# Shaping a minibinder for an ArsR family regulator

Our target is a transcriptional regulator of the ArsR family, or possibly one domain of it. The site we are looking at combines a face of beta strands, a neighboring helix and an exposed loop, with hydrophobic side chains set among charged ones.

Here is the target: MKLKGEEIDRKILEYLEKIPFSATTEMIAKAIGVAWYSAQMHLHKLEKEGKVKFFRIGRQNQWILAGRIKNEVAMLWGNFSKKSLQKH

And here is our starting binder, 93 residues long: MPTFEELYKNDPEMQRVLDNALRKQRAGAQAVAARGRPPTKEELREVFRSNMREVREAKRALKKLGYPKEVVDRAGTQLETFAHILVEELEKQ

Backbone model:
Amino acid sequence: MKLKGEEIDRKILEYLEKIPFSATTEMIAKAIGVAWYSAQMHLHKLEKEGKVKFFRIGRQNQWILAGRIKNEVAMLWGNFSKKSLQKH
Amino acid sequence: MPTFEELYKNDPEMQRVLDNALRKQRAGAQAVAARGRPPTKEELREVFRSNMREVREAKRALKKLGYPKEVVDRAGTQLETFAHILVEELEKQ
């Protein structure tokens, strides 16, 4: 019986939803019960799809949901929108 | 032993320390973003340096409160990830 890559992708995204910010590839692989290389391949696929983002923190590779980055960007720039600063 | 994730969700002291550090990291980045121009390389370095100071201070505070090393290190990695996110997003502008 073949496991579908979509199930692995879903499990990765579900795990990342439960944590506050980020996890290493090793943490993700252990959490969803797959080999490290399988998790890495699927994480890169999800990154190409714009669903996760990769950050290198020291020697560790960290993955975070793209939606969390969008939330932080909105908070960072929302107070200084050019639209709200168009007054002369 | 509760994980960092369980503590951040449920423990008021963990929440207070981390949310304070995150607030200070955001405030520093927002001050640079408010200038309405691309940040200089020196400004980006200063924001990152300040954000990493907040990581170290938060880790020290958690250590003093008696959290185990694994939890303190996990918390520190989360704050360091946030420091990188803020600088990377500033740099894109």
């Amino acid at each position: 019986m073949k496991l579908k890559g979509e199930e692995i992708d879903r499990k990765i995204l579900e795990y990342l939803e439960k944590i506050p910010f980020s996890a290493t590839t090793e943490m993700i692989a252990k959490a969803i019960g797959v080999a490290w290389y399988s998790a890495q391949m699927h994480l890169h696929k999800l990154e190409k799809e714009g669903k996760v983002k990769f950050f290198r923190i020291g020697r560790q590779n960290q993955w975070i949901l793209a939606g969390r980055i969008k939330n932080e960007v909105a908070m960072l720039w929302g107070n200084f929108s050019k639209k709200s600063l168009q007054k002369h | 032993m509760p994980t960092f994730e369980e503590l951040y969700k449920n423990d008021p002291e963990m929440q207070r320390v981390l949310d304070n550090a995150l607030r200070k990291q955001r405030a520093g980045a927002q001050a640079v973003a408010a200038r309405g121009r691309p940040p200089t390389k020196e400004e980006l370095r200063e924001v990152f340096r300040s954000n990493m100071r907040e990581v170290r201070e938060a880790k020290r505070a958690l250590k003093k409160l008696g959290y185990p090393k694994e939890v303190v290190d996990r918390a520190g990695t989360q704050l360091e990830t946030f420091a990188h996110i803020l600088v990377e997003e500033l740099e894109k502008q």

Every structure and binding effect I describe is a computed prediction, with no laboratory measurement behind it. A script chooses the edits, making each mutant from the best binder so far, which I call the working design.

At the outset, the binder's helix 4 runs across the target's strand residues F55 and I57 and its helical residues I69, E72 and V73. Binder helix 2 reaches the target's M75, L76 and W77, while helix 1 meets its loop at I19 and P20.

## 1. F4L and F82K

We begin with F4L in helix 1 and F82K in helix 4. The binder's F4 only grazes target P20, while F82 rests against target E72. In terms of predicted binding, the pair puts this mutant on par with the working design, so we keep neither edit.

L4 now touches target F21, and K82 forms a salt bridge with E72, but binder L22 loses F21. These changes may cancel, or the bridge may only repay the cost of stripping water from its charges.

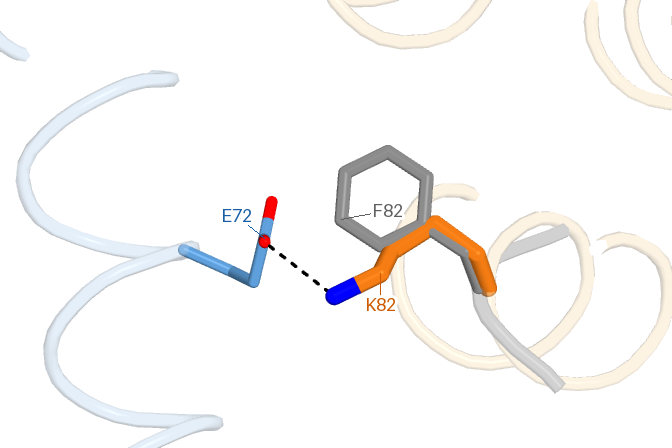
Here is F82K beside target E72, with the old side chain gray, the new one orange and the target blue. Only one of the repeated predictions is pictured each time, with dashes for its possible hydrogen bonds; the text goes by what most predictions agree on, which may be fewer bonds.

## 2. L18F and E88R

Next come L18F and E88R. L18, in helix 2, has no steady partner, and E88, in helix 4, leans on target F55. The thing to know about this pair is that it strengthens the modelled interaction, giving us a new working design.

F18 reaches the target's P20 and F21, while R88 stays against F55. An unfavorable approach between binder K92 and target K53 also disappears. The larger ring plausibly fills space beside the loop, though we cannot separate the two edits.

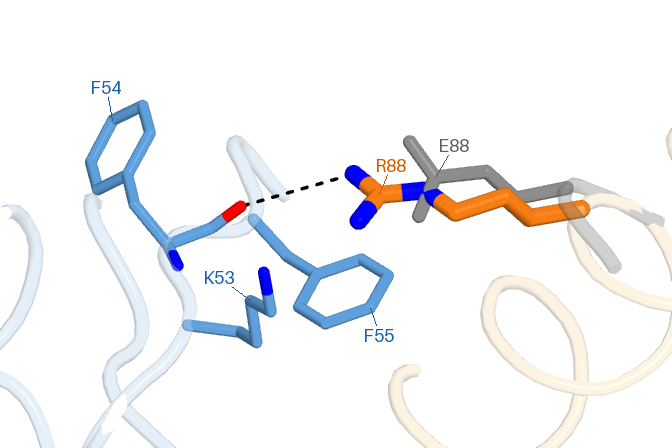
E88R appears with target K53, F54 and F55.

## 3. T81V and R88E

Both edits here lie in helix 4. T81V replaces a threonine that hydrogen-bonds to target S22, and R88E restores glutamate beside target F55. This mutant is predicted to bind better, and both edits go forward.

V81 nestles against the target's F55, I57 and Q62, and E88 now forms a salt bridge with target K53. Trading a hydroxyl for a methyl should suit this largely nonpolar patch, just as an acid suits the lysine. Either could account for the gain.

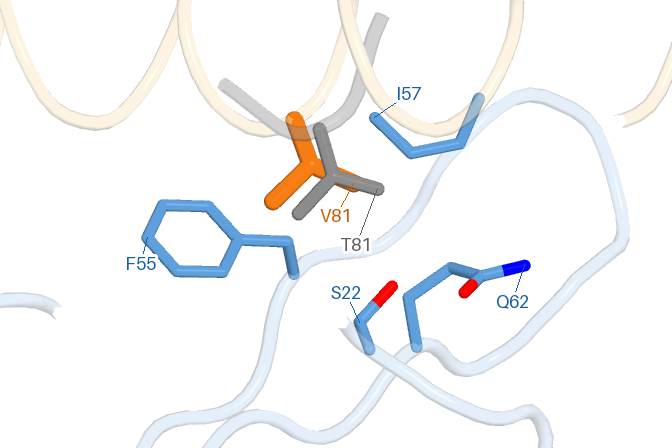
T81V is shown among target S22, F55, I57 and Q62.

## 4. N51L and F82L

Now take N51L and F82L. N51, in helix 3, makes no lasting target contact, whereas F82 touches the target's F21 and E72. For computed binding, these edits make the mutant far superior to the working design, which it replaces.

L82 keeps the same partners, L51 still has none, and binder L22 regains target F21. The contacts hardly explain so large a gain. Leucine may fit better at 82, or L51 may improve the binder's own packing.

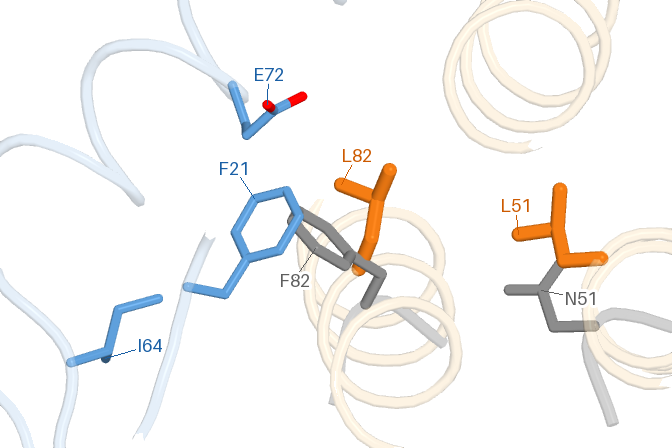
This view of the F82L and N51L mutant includes target F21, I64 and E72.

## 5. L22K and H84N

What about L22K and H84N? L22, in helix 2, lies against target F21, and H84, in helix 4, covers target F55 and I57. The thing to know is that the predicted interaction stays about the same, so the working design stands.

K22 exchanges the aromatic contact for a salt bridge with target E72, while N84 holds F55 but loses I57. A charge pair gained may be offsetting packing lost.

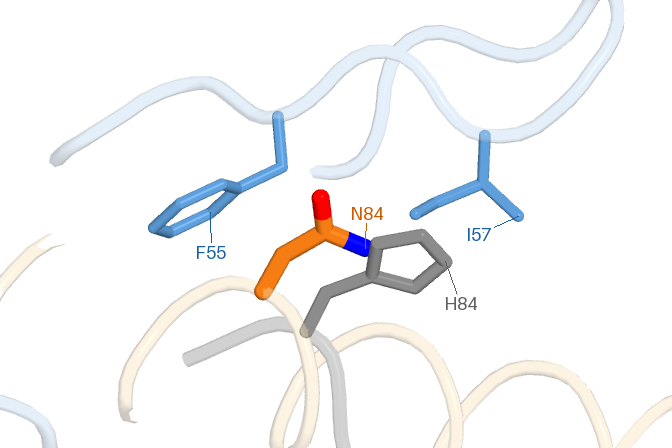
H84N is drawn beside target F55 and I57.

## 6. L86H

Here we have a single edit in helix 4, L86H, at a leucine that merely brushes target L76. The L86H mutant binds better in the prediction, and we carry it forward.

H86 lies against target E72 and hydrogen-bonds to it. At the target's loop, binder Y8 and F18 pick up F21 as some other contacts drop away. The likely benefit is that an underused hydrophobic side chain becomes a polar partner for the glutamate.

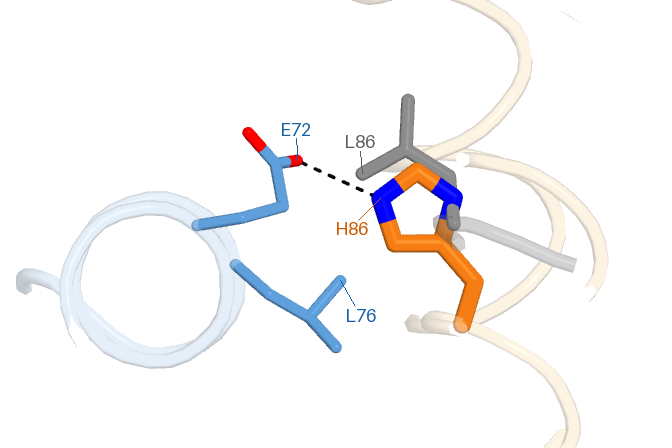
L86H is shown with target E72 and L76.

## 7. V81T and E89V

Staying in helix 4, consider V81T and E89V. V81 sits on the target's F55, I57 and Q62. E89 lies along the target's V73, L76 and W77, hydrogen-bonding to the tryptophan. In terms of expected binding, this mutant is far inferior to the working design, and we drop it.

T81 loses Q62 and puts a hydroxyl back on a hydrophobic patch. V89 keeps its neighbors but cannot make the hydrogen bond. Both changes could contribute.

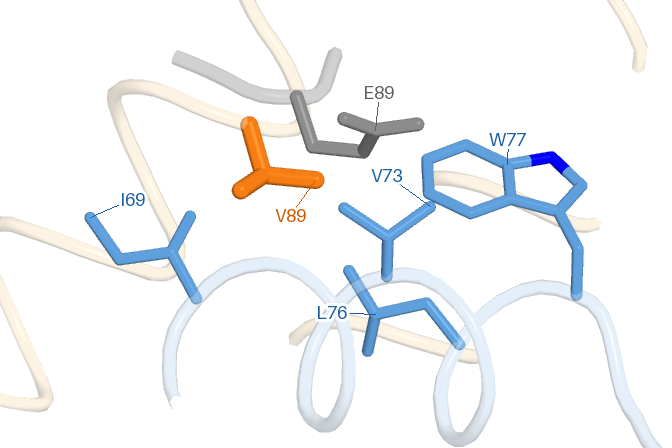
E89V appears among target I69, V73, L76 and W77.

## 8. F18Y

F18Y adds a hydroxyl to the helix 2 ring that touches target F21. What matters about this edit is that it weakens the predicted interaction, so phenylalanine stays.

Y18 still meets F21, but helix 1 trades contacts with the target's I19 and P20 for contacts with F21. Perhaps the hydroxyl is awkward to accommodate and disturbs the fit around the loop.

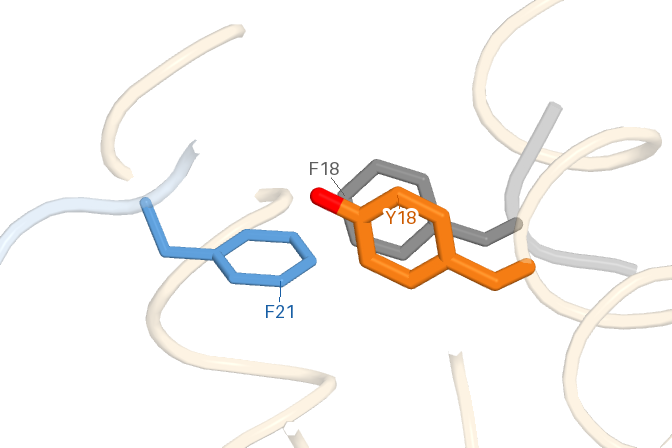
F18Y is drawn next to target F21.

## 9. Q30L

Further along helix 2 is Q30L. The glutamine hydrogen-bonds to the backbone of target L76 and touches target F80. This mutant is computed to bind about as well, and we keep Q30.

L30 settles against the target's L76, W77 and F80. The added hydrophobic contact seems roughly to compensate for the missing hydrogen bond.

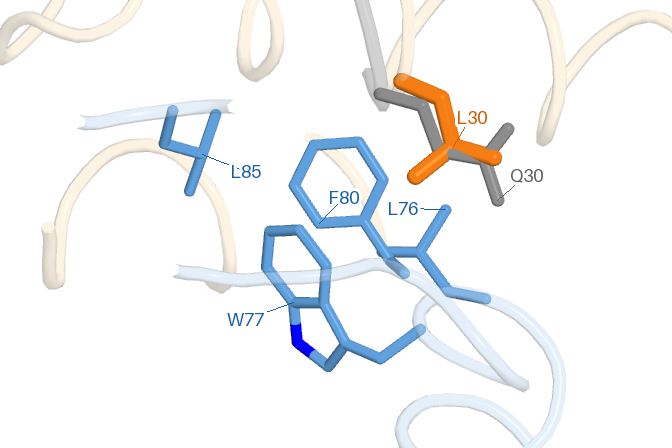
Q30L is shown with the target's L76, W77, F80 and L85.

## 10. A34K and H86L

Now A34K comes with H86L. A34, in helix 2, scarcely reaches target F80, while H86 has its hydrogen bond to target E72. As for predicted binding, the pair leaves the mutant inferior to the working design, so neither is kept.

K34 finds no steady partner, and L86 returns to skimming target L76. Since this undoes the edit isolated in mutant 6, losing histidine is the likely cause, although K34 may play a part.

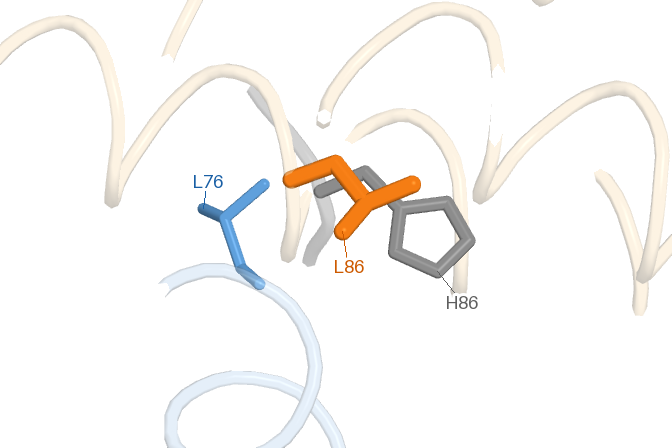
H86L appears near target L76, with the old binder laid onto the new pose.

## 11. E5Y and A33E

Our next pair is E5Y and A33E. E5, in helix 1, touches the target's I19 and P20, and A33, in helix 2, sits against target W77. The thing to know here is that the modelled interaction weakens greatly. We discard both edits.

The binder adopts a different pose, with Y5 on the target's F21 and M27 and E33 salt-bridged to target K70. A charge may be unwelcome beside W77, or tyrosine may pull helix 1 elsewhere. With the whole pose changed, we cannot tell which.

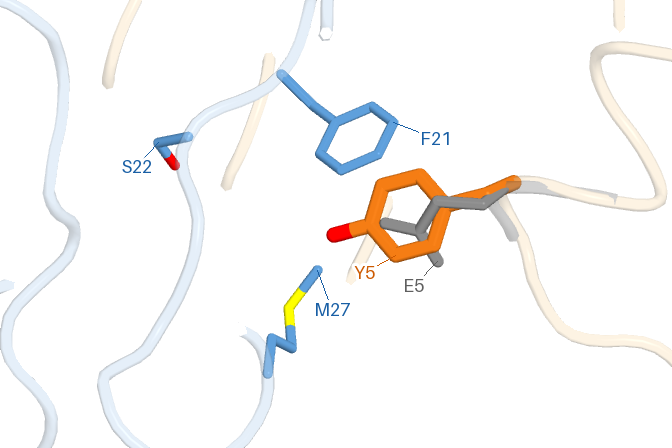
E5Y is shown with target F21, S22 and M27, the old binder superimposed on the new pose.

## 12. R35S and I85W

Take R35S and I85W. R35, in helix 2, has no stable target contact, while I85, in helix 4, touches both target F55 and I69. This mutant is predicted to bind far worse, and we set it aside.

S35 still has no partner, and W85 keeps the same neighbors, but the pose shifts and helix 1 slips off the target's I19 and P20. Tryptophan is probably too bulky between strand and helix, though R35 could matter within the binder.

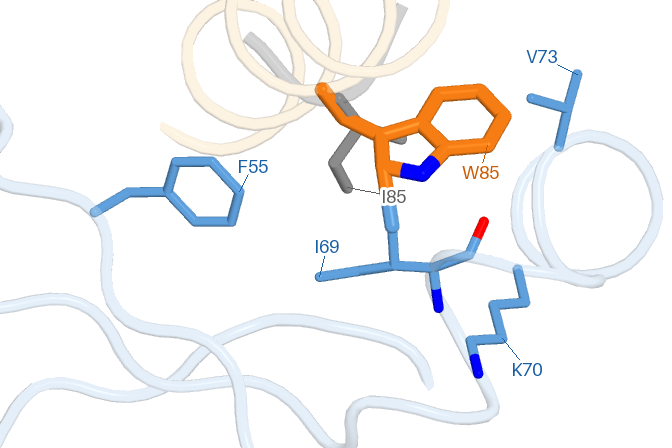
I85W appears among target F55, I69, K70 and V73, with the old binder overlaid on the new pose.

## 13. E80D and I85V

E80D and I85V each remove one carbon from a helix 4 side chain. E80 rests on target I57, and I85 on target F55 and I69. In terms of computed binding, the mutant is inferior to the working design, which we retain.

D80 and V85 keep those same partners, so the reason is not obvious. Shorter side chains may simply fit less snugly.

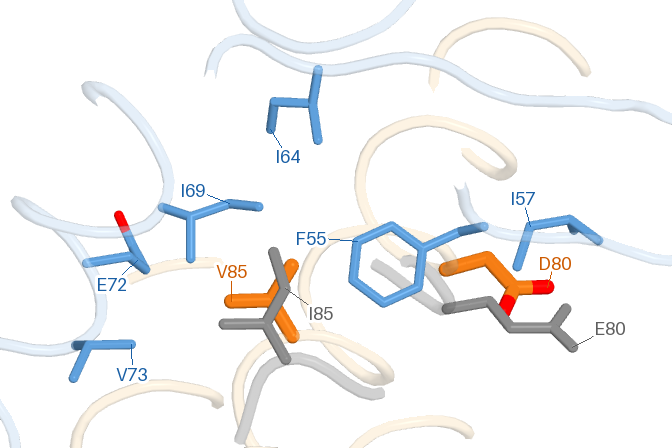
I85V and E80D are drawn with target F55, I57, I64, I69, E72 and V73.

## 14. R35N and H86R

Now for R35N and H86R. R35 has no steady hold on the target, and H86 lies against target E72, hydrogen-bonded to it. The point about this pair is that it sharply weakens the predicted interaction, so neither edit stays.

R86 forms a salt bridge with E72, N35 makes no steady contact, and helix 2 rearranges its contacts around target L76. Arginine may fit less well than the compact histidine ring. But notice that both mutants lacking R35 fare very poorly, so we cannot blame position 86 alone.

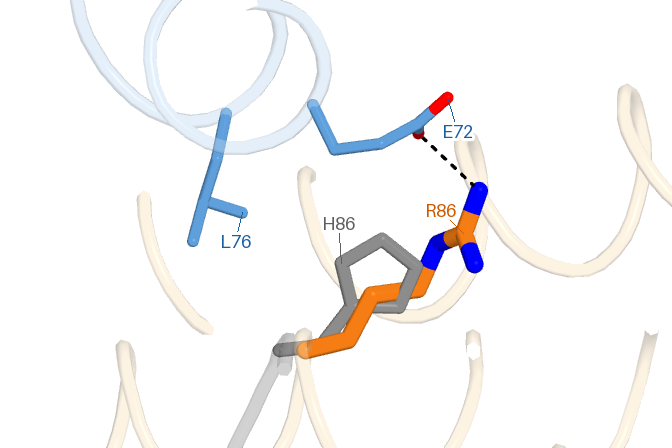
H86R is shown beside target E72 and L76.

## 15. E89I

E89I, on its own, replaces the glutamate that lies along the target's V73, L76 and W77 and hydrogen-bonds to W77. The E89I mutant is expected to bind worse, and glutamate stays.

I89 touches the target's E72, V73 and L76 but loses W77 altogether. Together with mutant 7, this suggests that glutamate does two jobs, packing with its carbon stem and accepting a hydrogen bond at its tip.

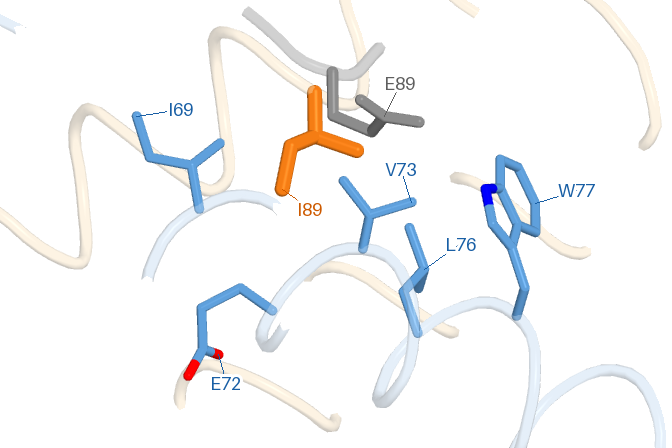
E89I appears with target I69, E72, V73, L76 and W77.

## 16. E5F and A29M

Consider E5F and A29M. E5 contacts the target's I19 and P20, and A29, in helix 2, only just reaches target L76. For modelled binding, these edits make the mutant inferior to the working design, and we keep neither.

F5 adds target M27 to its partners, and M29 leans on L76. Meanwhile binder R74 loses both M27 and its hydrogen bond to the backbone of target S22. The new ring may be displacing a more useful contact.

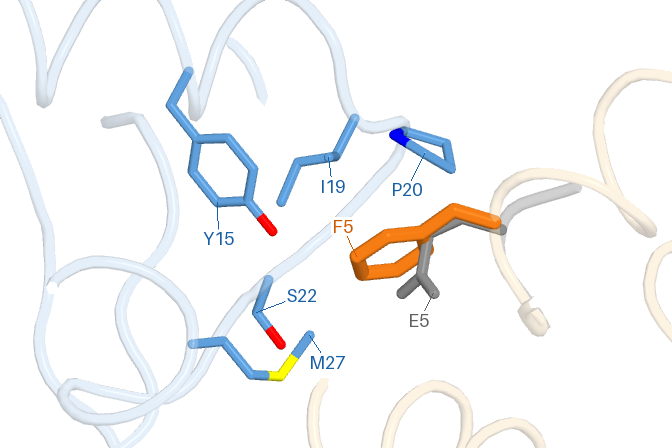
E5F is drawn with target Y15, I19, P20, S22 and M27.

## What this target wants

The best design overall is mutant 6, which carries L18F, N51L, T81V, F82L and L86H. Its interface is confidently modelled, and it is predicted to bind far better than the start.

Here is its sequence: MPTFEELYKNDPEMQRVFDNALRKQRAGAQAVAARGRPPTKEELREVFRSLMREVREAKRALKKLGYPKEVVDRAGTQLEVLAHIHVEELEKQ

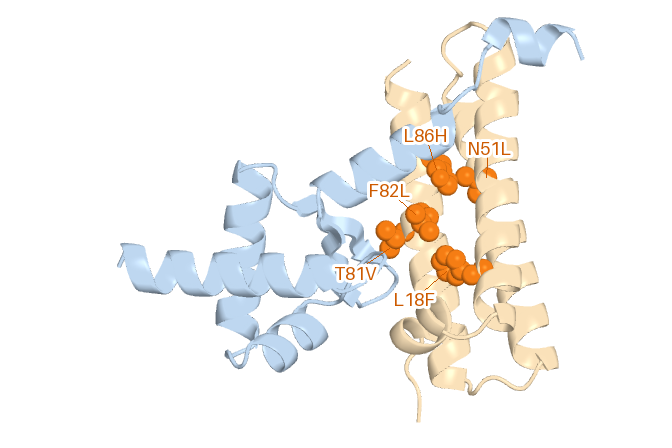
The whole final complex shows the target in pale blue, the binder in pale orange and the side chains that differ from the start as orange spheres.

The predictions favor an interface carried by binder helix 4, with moderately sized hydrophobic side chains at its center: V81 on the target's strands, L82 by target F21 and E72, and I85 against target F55 and I69. Around these they favor well-placed polar groups, pairing binder H86 with target E72, binder E88 with target K53, binder E89 with target W77, and binder R74 and Q78 with target S22.

On helix 2, the favored design has phenylalanine at 18 against target F21, R26 bridging to target E72, and a small A33 against target W77. Position 30 accepts glutamine or leucine.

The predictions argue against tyrosine at binder position 18 and against giving up the hydrogen bonds at 86 or 89. More tentatively, because the edits come in pairs, they discourage threonine at 81, resizing I85, arginine at 86, aromatics at 5, an acid at 33 and replacing R35. An extra salt bridge or a bigger side chain is no guarantee of better predicted binding here, so always check what it displaces.